Designing a minibinder against a Piromyces HMG box protein

The target was an HMG box domain-containing protein from Piromyces sp.

Target sequence: MSSFQKRRRTPKHPSQPKHPSSAFLFYLREVRSGYVAQHPTKSLGFISKLISKAWKELSDEEKAIYVKKSEEDKIRYNNEKKIWEEEMAKKKNNSNC

Starting binder sequence: LSKLEILIILNRIQKIIWELVEYYEERMRKEDEEESKKIKKIIFKHLKLLMKLDDIEEAVKAQ

Folding the sequences together gives this model.
């Protein structure tokens, strides 16, 4: 059995679903490495300005791709949260969790 | 401090802040609802700080 490094067991359950990302954060995560690669002599602050400007200049249709990703992530989160809350309720009824 | 030394320090600070944003993105997803909202605000404050540091860097270069 390979060993895992776990921080703590009780206050941050490993099975707790991850919160959804916003449309801009999906955009940022998708484009940041490409912007760094395309601008190797520019500061990260300059690159951050470029990314923010590019987001603001996207058409509604182009933003819709990231809005859809964010909406899908919210649906994923709500479904996982529902399942997780049902599992936590079962563990609470069994005590010693 | 020389101009070059100031620019090196500014770039180091920007790299630290950049990495903190990535850290906070992951942490935001692992926290409860209330804490995640606070961390999201911290992420955007750090992004704004990155942009201000670029303004400062450009001002130093223009000296």
């Amino acid at each position: 059995m390979s060993s895992f490094q776990k921080r703590r067991r009780t206050p941050k359950h490993p099975s707790q679903p991850k919160h959804p990302s916003s449309a801009f954060l999906f955009y940022l995560r998708e484009v940041r490495s490409g912007y760094v690669a395309q601008h190797p002599t520019k500061s990260l602050g300059f690159i951050s300005k470029l990314i923010s400007k590019a987001w603001k200049e996207l058409s509604d249709e182009e933003k819709a791709i990231y809005v859809k990703k964010s909406e899908e992530d919210k649906i994923r989160y709500n479904n996982e949260k529902k399942i997780w809350e049902e599992e936590m309720a079962k563990k609470k009824n069994n005590s010693n969790c | 401090l020389s101009k070059l030394e100031i620019l090196i320090i500014l770039n180091r600070i920007q790299k630290i802040i950049w990495e903190l944003v990535e850290y906070y993105e992951e942490r935001m997803r692992k926290e409860d609802e209330e804490e995640s909202k606070k961390i999201k605000k911290i992420i955007f404050k750090h992004l704004k700080l990155l942009m201000k540091l670029d303004d400062i860097e450009e001002a130093v270069k223009a000296q």

All structures and outcomes described here were computed, and none was measured in an experiment.

The first mutant was E25L, in the binder's first helix, where the glutamate had formed a salt bridge with target R32. It was predicted to bind better and became the running best. The leucine lay against target L25, L28 and R29, and binder K40 and I43 also reached target L25, though contacts with target H19 were lost. A nonpolar side chain probably suited this leucine-rich face of the target helix better than a charge did.

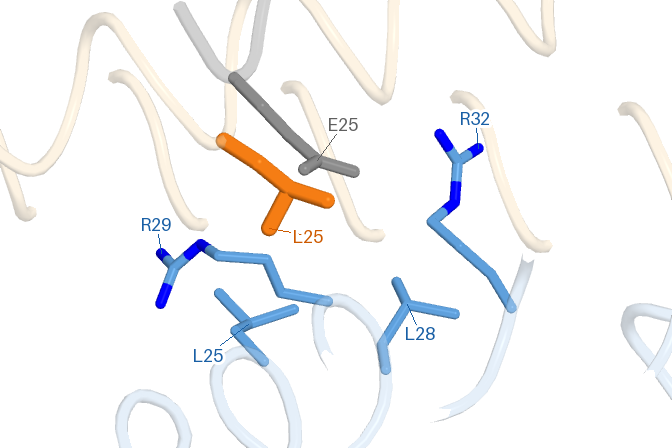
E25L with target L25, L28, R29 and R32, showing the old side chain in gray, the new one in orange and the target residues in blue. The close-ups each come from a single predicted structure, whose polar contacts are dashed; the discussion ignores those that don't recur across predictions.

Next came M28E/D32G. Binder M28, in the first helix, had rested on target L25, while D32, in the loop between the helices, had no steady partner. Predicted binding improved, and both mutations were carried forward. E28 formed a salt bridge with target R29, and the G32 backbone hydrogen-bonded to target Y77. Either the charge pairing or glycine's backbone freedom could have helped.

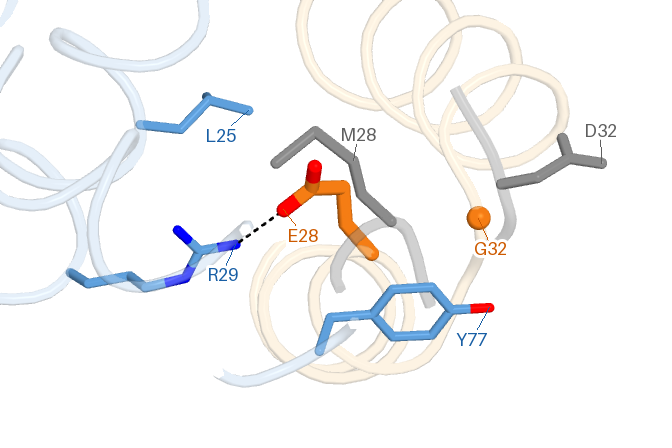
M28E/D32G with target L25, R29 and Y77.

R29I/D54H changed both helices. Binder R29 had a salt bridge with target D73 and a backbone hydrogen bond to target R76, but lay near the like charges of target R29 and R76. Binder D54, in the second helix, had hydrogen-bonded to target S43, touched G45 and F46, and paired with K49. This mutant was predicted to bind far worse and was dropped. I29 touched only target R29, while H54 stayed against target G45, F46 and K49 without the aspartate's polar bonds. The bulkier ring may have fitted poorly, though this pair alone could not assign the blame.

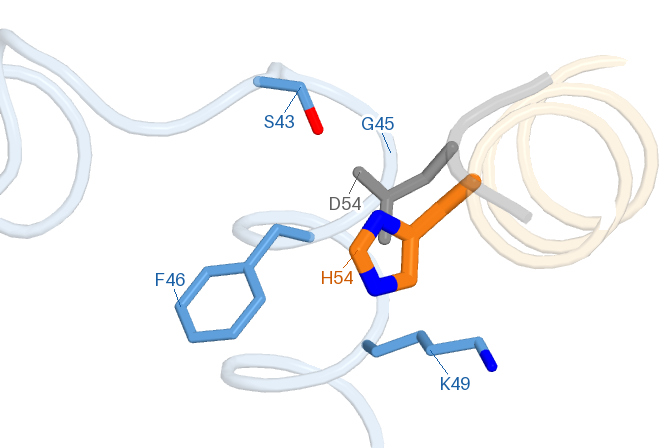
D54H with target S43, G45, F46 and K49.

R29I/K40E combined the same arginine replacement with a mutation in the second helix, where K40 had hydrogen-bonded to target S22 and touched target L25. The pair was predicted to bind better and became the running best. I29 only grazed the target, E40 added a hydrogen bond to the backbone of target S22, and binder E28 gained bonds to target K18 and S21. Shedding positive charge plausibly suited this basic target. The result also pointed to D54H as the likelier problem in the previous mutant.

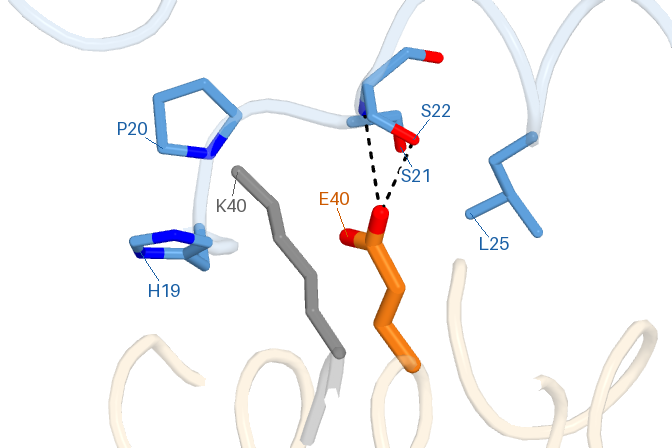
K40E with target H19, P20, S21, S22 and L25.

In F44W/D54S, both in the second helix, F44 had lain against target F24 and L25, and D54 had bonded to target S43 and K49. The prediction was for worse binding, so neither was kept. W44 reached target F24, S52 and W55, while S54 touched only target G45. The binder shifted, and its E28 lost the bonds to target K18, S21 and R29. The larger ring may have displaced it, the serine may have loosened it, or both.

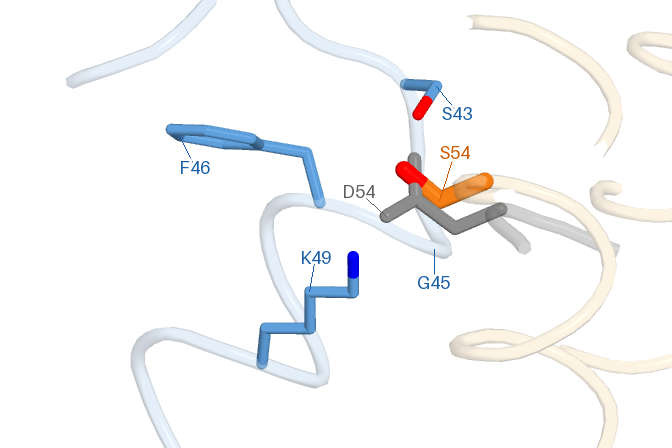
D54S with target S43, G45, F46 and K49.

Q14I replaced a first-helix glutamine that had hydrogen-bonded to target S43 and the backbone of target G45. This single mutation was predicted to make binding far worse and was discarded. The isoleucine touched target L44, while binder K15 and L50 lost their contact with that residue. Backbone groups at the start of a helix often need polar partners, and a hydrocarbon apparently could not stand in for the amide here.

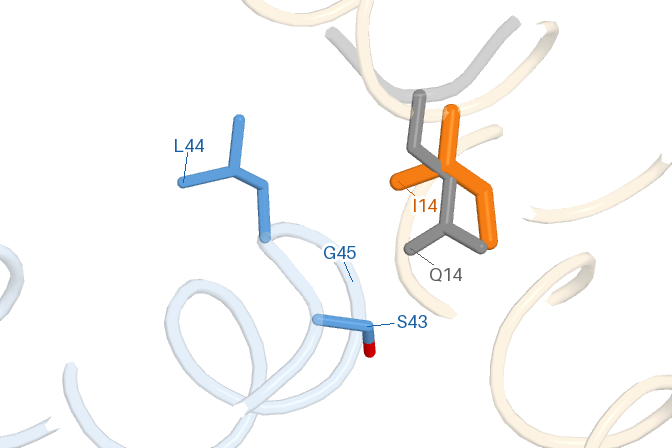
Q14I with target S43, L44 and G45.

I29L/E57R altered residues at the margins: I29 had brushed target K18 and R29, and E57, in the second helix, had scarcely reached target S43. Predicted binding was about the same, and the running best stood. L29 settled against target R29 and R57 against target S43, while binder Q14 lost its hydrogen bond to S43. Small gains and losses may have cancelled.

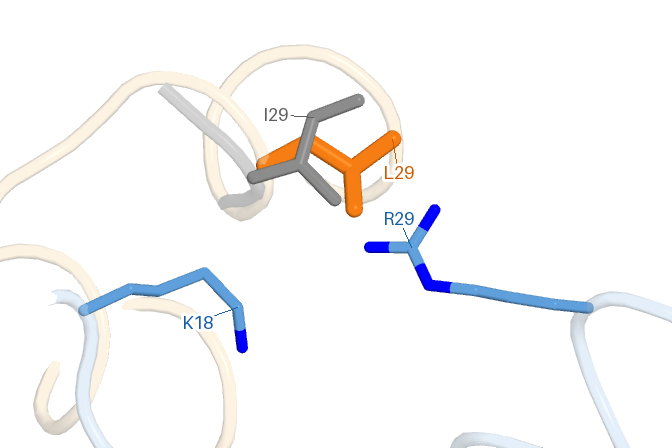
I29L with target K18 and R29.

L25R/D54A replaced the leucine lying against target L28, R29 and R32, along with the aspartate bonded to target S43 and K49. The mutant was predicted to bind far worse and was set aside. It could not be placed reliably on the target, so its contacts were unknown. An arginine beside target R29 and R32 would be expected to meet repulsion, although the missing aspartate could also have contributed.

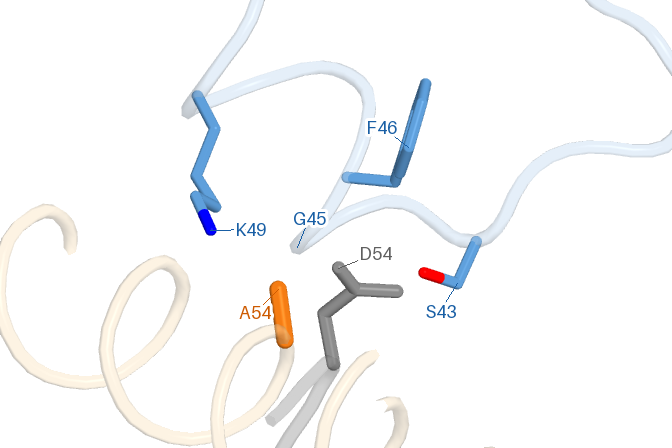
D54A with target S43, G45, F46 and K49.

I43F enlarged a second-helix residue that had touched target L25. Far worse binding was predicted, and the isoleucine stayed. The phenylalanine still met target L25, and some contacts appeared elsewhere, including a salt bridge from binder E26 to target R32. However, binder E28 lost its bonds to target K18 and S21, and binder K15 left target L44. The ring perhaps disturbed the surrounding fit, but the contacts did not clearly explain so large a drop.

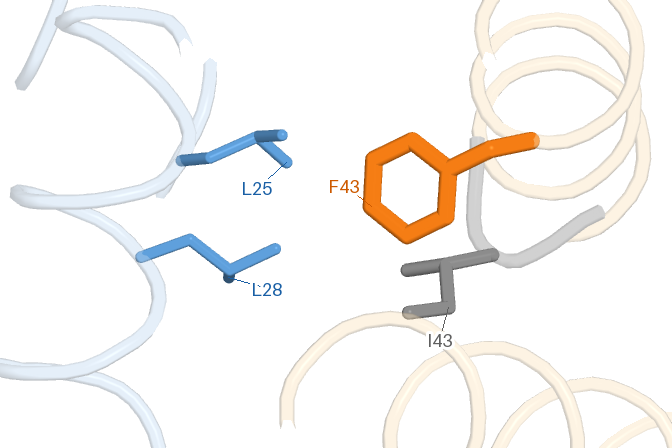
I43F with target L25 and L28.

E22L/D54A removed the first-helix glutamate paired with target R32 and, again, the aspartate paired with target K49. It was predicted to bind about as well as the running best, which was retained. L22 still leaned on target R32, A54 touched only target G45, and binder L50 and M51 gained contacts with target G45 and S52, respectively. New packing may have offset the lost salt bridges. Since alanine was tolerated at position 54 here, L25R was the likelier cause of the drop with L25R/D54A.

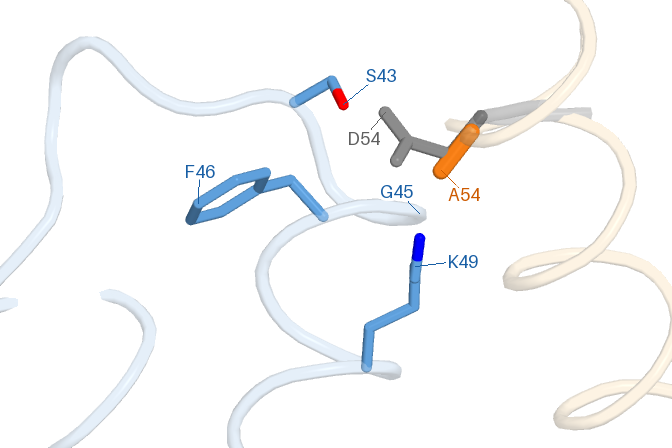
D54A alongside target S43, G45, F46 and K49.

F44L shrank the binder side chain that had lain on target F24 and L25. Predicted binding hardly changed, and the mutation was not adopted. Leucine kept the contact with target F24 alone, which suggested that a moderately sized hydrophobic group was enough and an aromatic ring was optional.

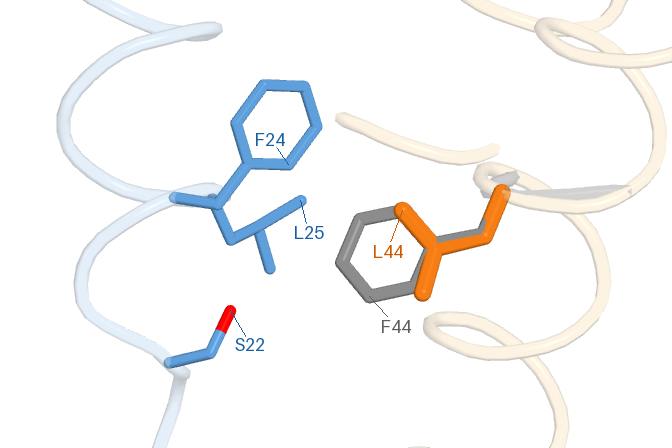
F44L with target S22, F24 and L25.

E28Q neutralized the glutamate that had formed salt bridges with target K18 and R29, hydrogen-bonded to target S21 and touched target L25. The mutant was predicted to bind far worse and was not kept. Glutamine hydrogen-bonded to target S21 and R29, but the salt bridges were gone, as was a backbone bond from binder E33 to target Q16. Because glutamine and glutamate are so alike in shape, the negative charge was probably what mattered.

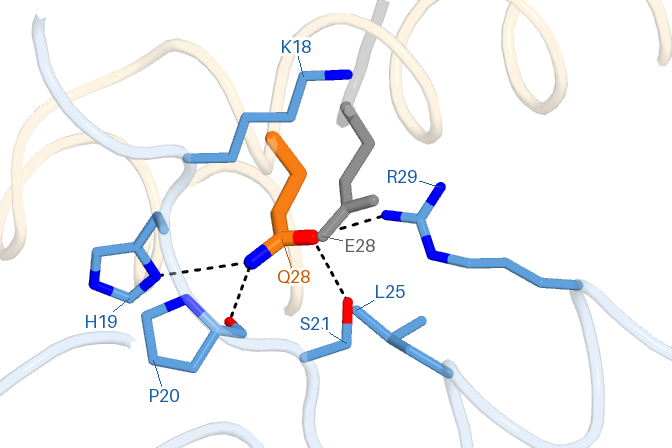
E28Q with nearby target residues, including K18, S21, L25 and R29.

In K15L/E33L, the first-helix lysine had touched target L44. E33, at the start of the second helix, had made backbone hydrogen bonds with target Q16 and P17, a hydrogen bond to target Y77 and a salt bridge with target K81. Binding was predicted to be far worse, and both mutations were dropped. No dependable model of the complex emerged. Losing the polar network around E33 was a plausible cause, but neither mutation was tested alone.

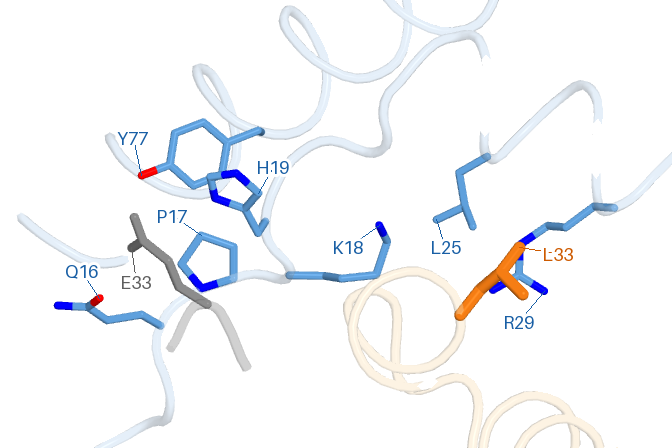
E33L, with the mutant laid onto the earlier design's pose, near target residues including Q16, P17 and Y77.

L47D/D54E changed the second-helix leucine that had rested on target F24 and L28, and lengthened the aspartate beside target S43 and K49. The running best stayed, since this mutant was predicted to bind far worse. Its position on the target was also uncertain. Burying a carboxylate against nonpolar side chains is usually costly, which made L47D the natural suspect, though the longer acid at 54 could not be cleared.

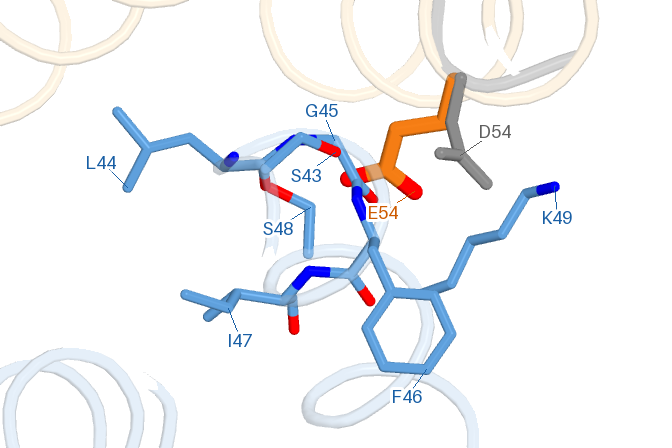
D54E, with the mutant laid onto the earlier design's pose, beside target S43 through K49.

E28Y/E57Q replaced the glutamate bridging target K18 and R29, and the one that only skimmed target S43. It was predicted to bind far worse and was discarded. The tyrosine hydrogen-bonded to the backbone of target P20 and S21 and touched target L25, but made no salt bridge, and binder L25 lost hold of target R29. Q57 remained marginal, so the lost charge at 28 seemed the better explanation, as with E28Q.

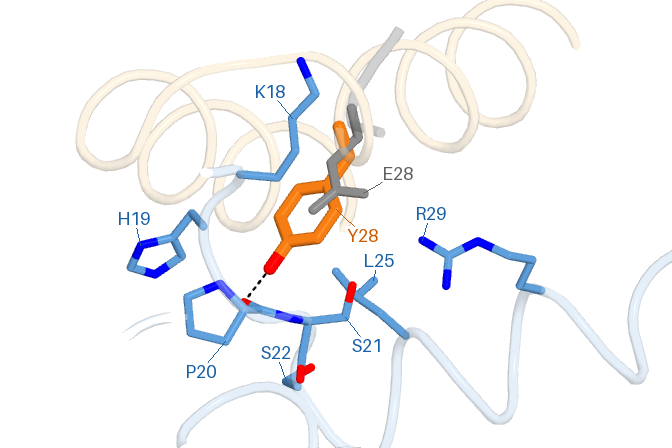
E28Y with nearby target residues, including K18, P20, S21, L25 and R29.

E28Y/E31W paired the same tyrosine with a mutation in the binder's loop, where E31 had only slight contact with target K18. The prediction was again for far worse binding, and neither was carried forward. Y28 hydrogen-bonded to target S22 and touched target L25, W31 found no lasting partner, and binder E33 lost its backbone bonds to target Q16 and P17. Once more, a neutral residue at 28 apparently could not make up for the salt bridges.

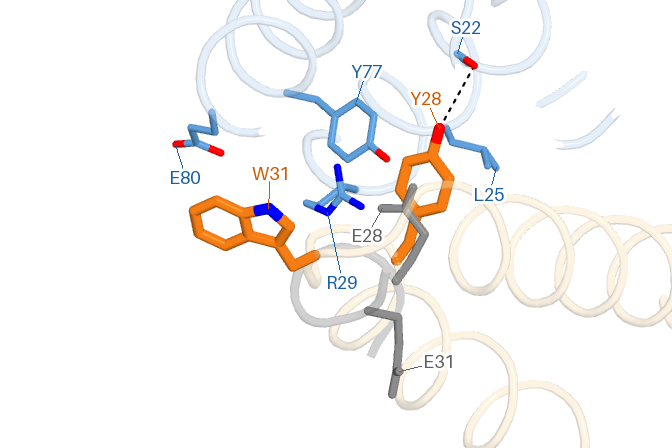
E28Y/E31W, with the old binder laid onto the new pose, near target S22, L25, R29, Y77 and E80.

E31G removed the loop side chain that had grazed target K18. Predicted binding was essentially unchanged, and the running best stood. Glycine also just brushed target K18, and binder F44 lost contact with target L25. The glutamate had probably contributed little.

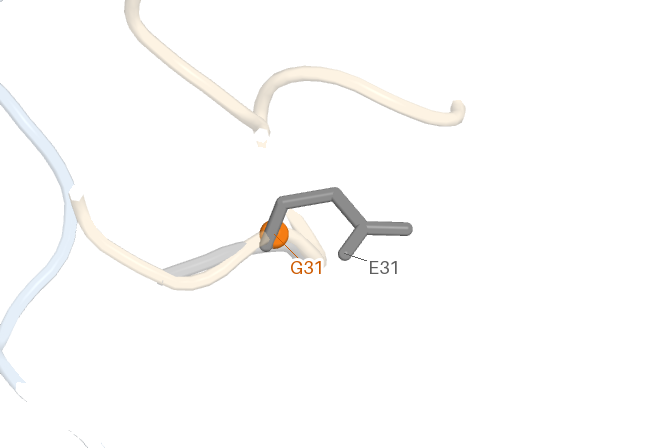
E31G, with no target residue close enough to be drawn.

The best design overall therefore carried E25L/M28E/R29I/D32G/K40E. It was predicted to bind far better than the starting design, and its interface was modelled with confidence.

Final binder sequence: LSKLEILIILNRIQKIIWELVEYYLEREIKEGEEESKKIEKIIFKHLKLLMKLDDIEEAVKAQ

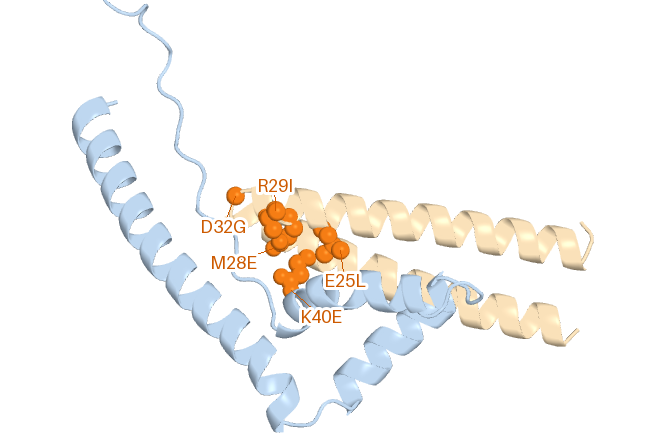
The whole final complex, with the target in pale blue, the binder in pale orange and the side chains that differ from the start as orange spheres.

The predictions favored a binder with a hydrophobic center and well-placed polar groups around it. Binder L25, I43, F44 and L47 covered the target's F24, L25 and L28 patch, and binder W18 lay against target R32, V36 and L44. Among the polar positions, the clearest preferences were a negative charge at 28, between target K18 and R29, and a hydrogen-bonding glutamine at 14, beside target S43 and G45. Paired mutations gave less direct support to glutamate at 33 and 40, glycine at 32 and an aliphatic residue in place of arginine at 29.

Binder positions 22, 31 and 57 appeared more forgiving, and 44 accepted leucine. Aspartate remained the safest choice at 54, although alanine was tolerated alongside E22L. The predictions argued against neutralizing E28, making position 14 nonpolar or putting a bulky ring at 43. Less certainly, they also disfavored tryptophan at 44, larger side chains at 54, and charged residues at 25 or 47, where the target offered a nonpolar surface.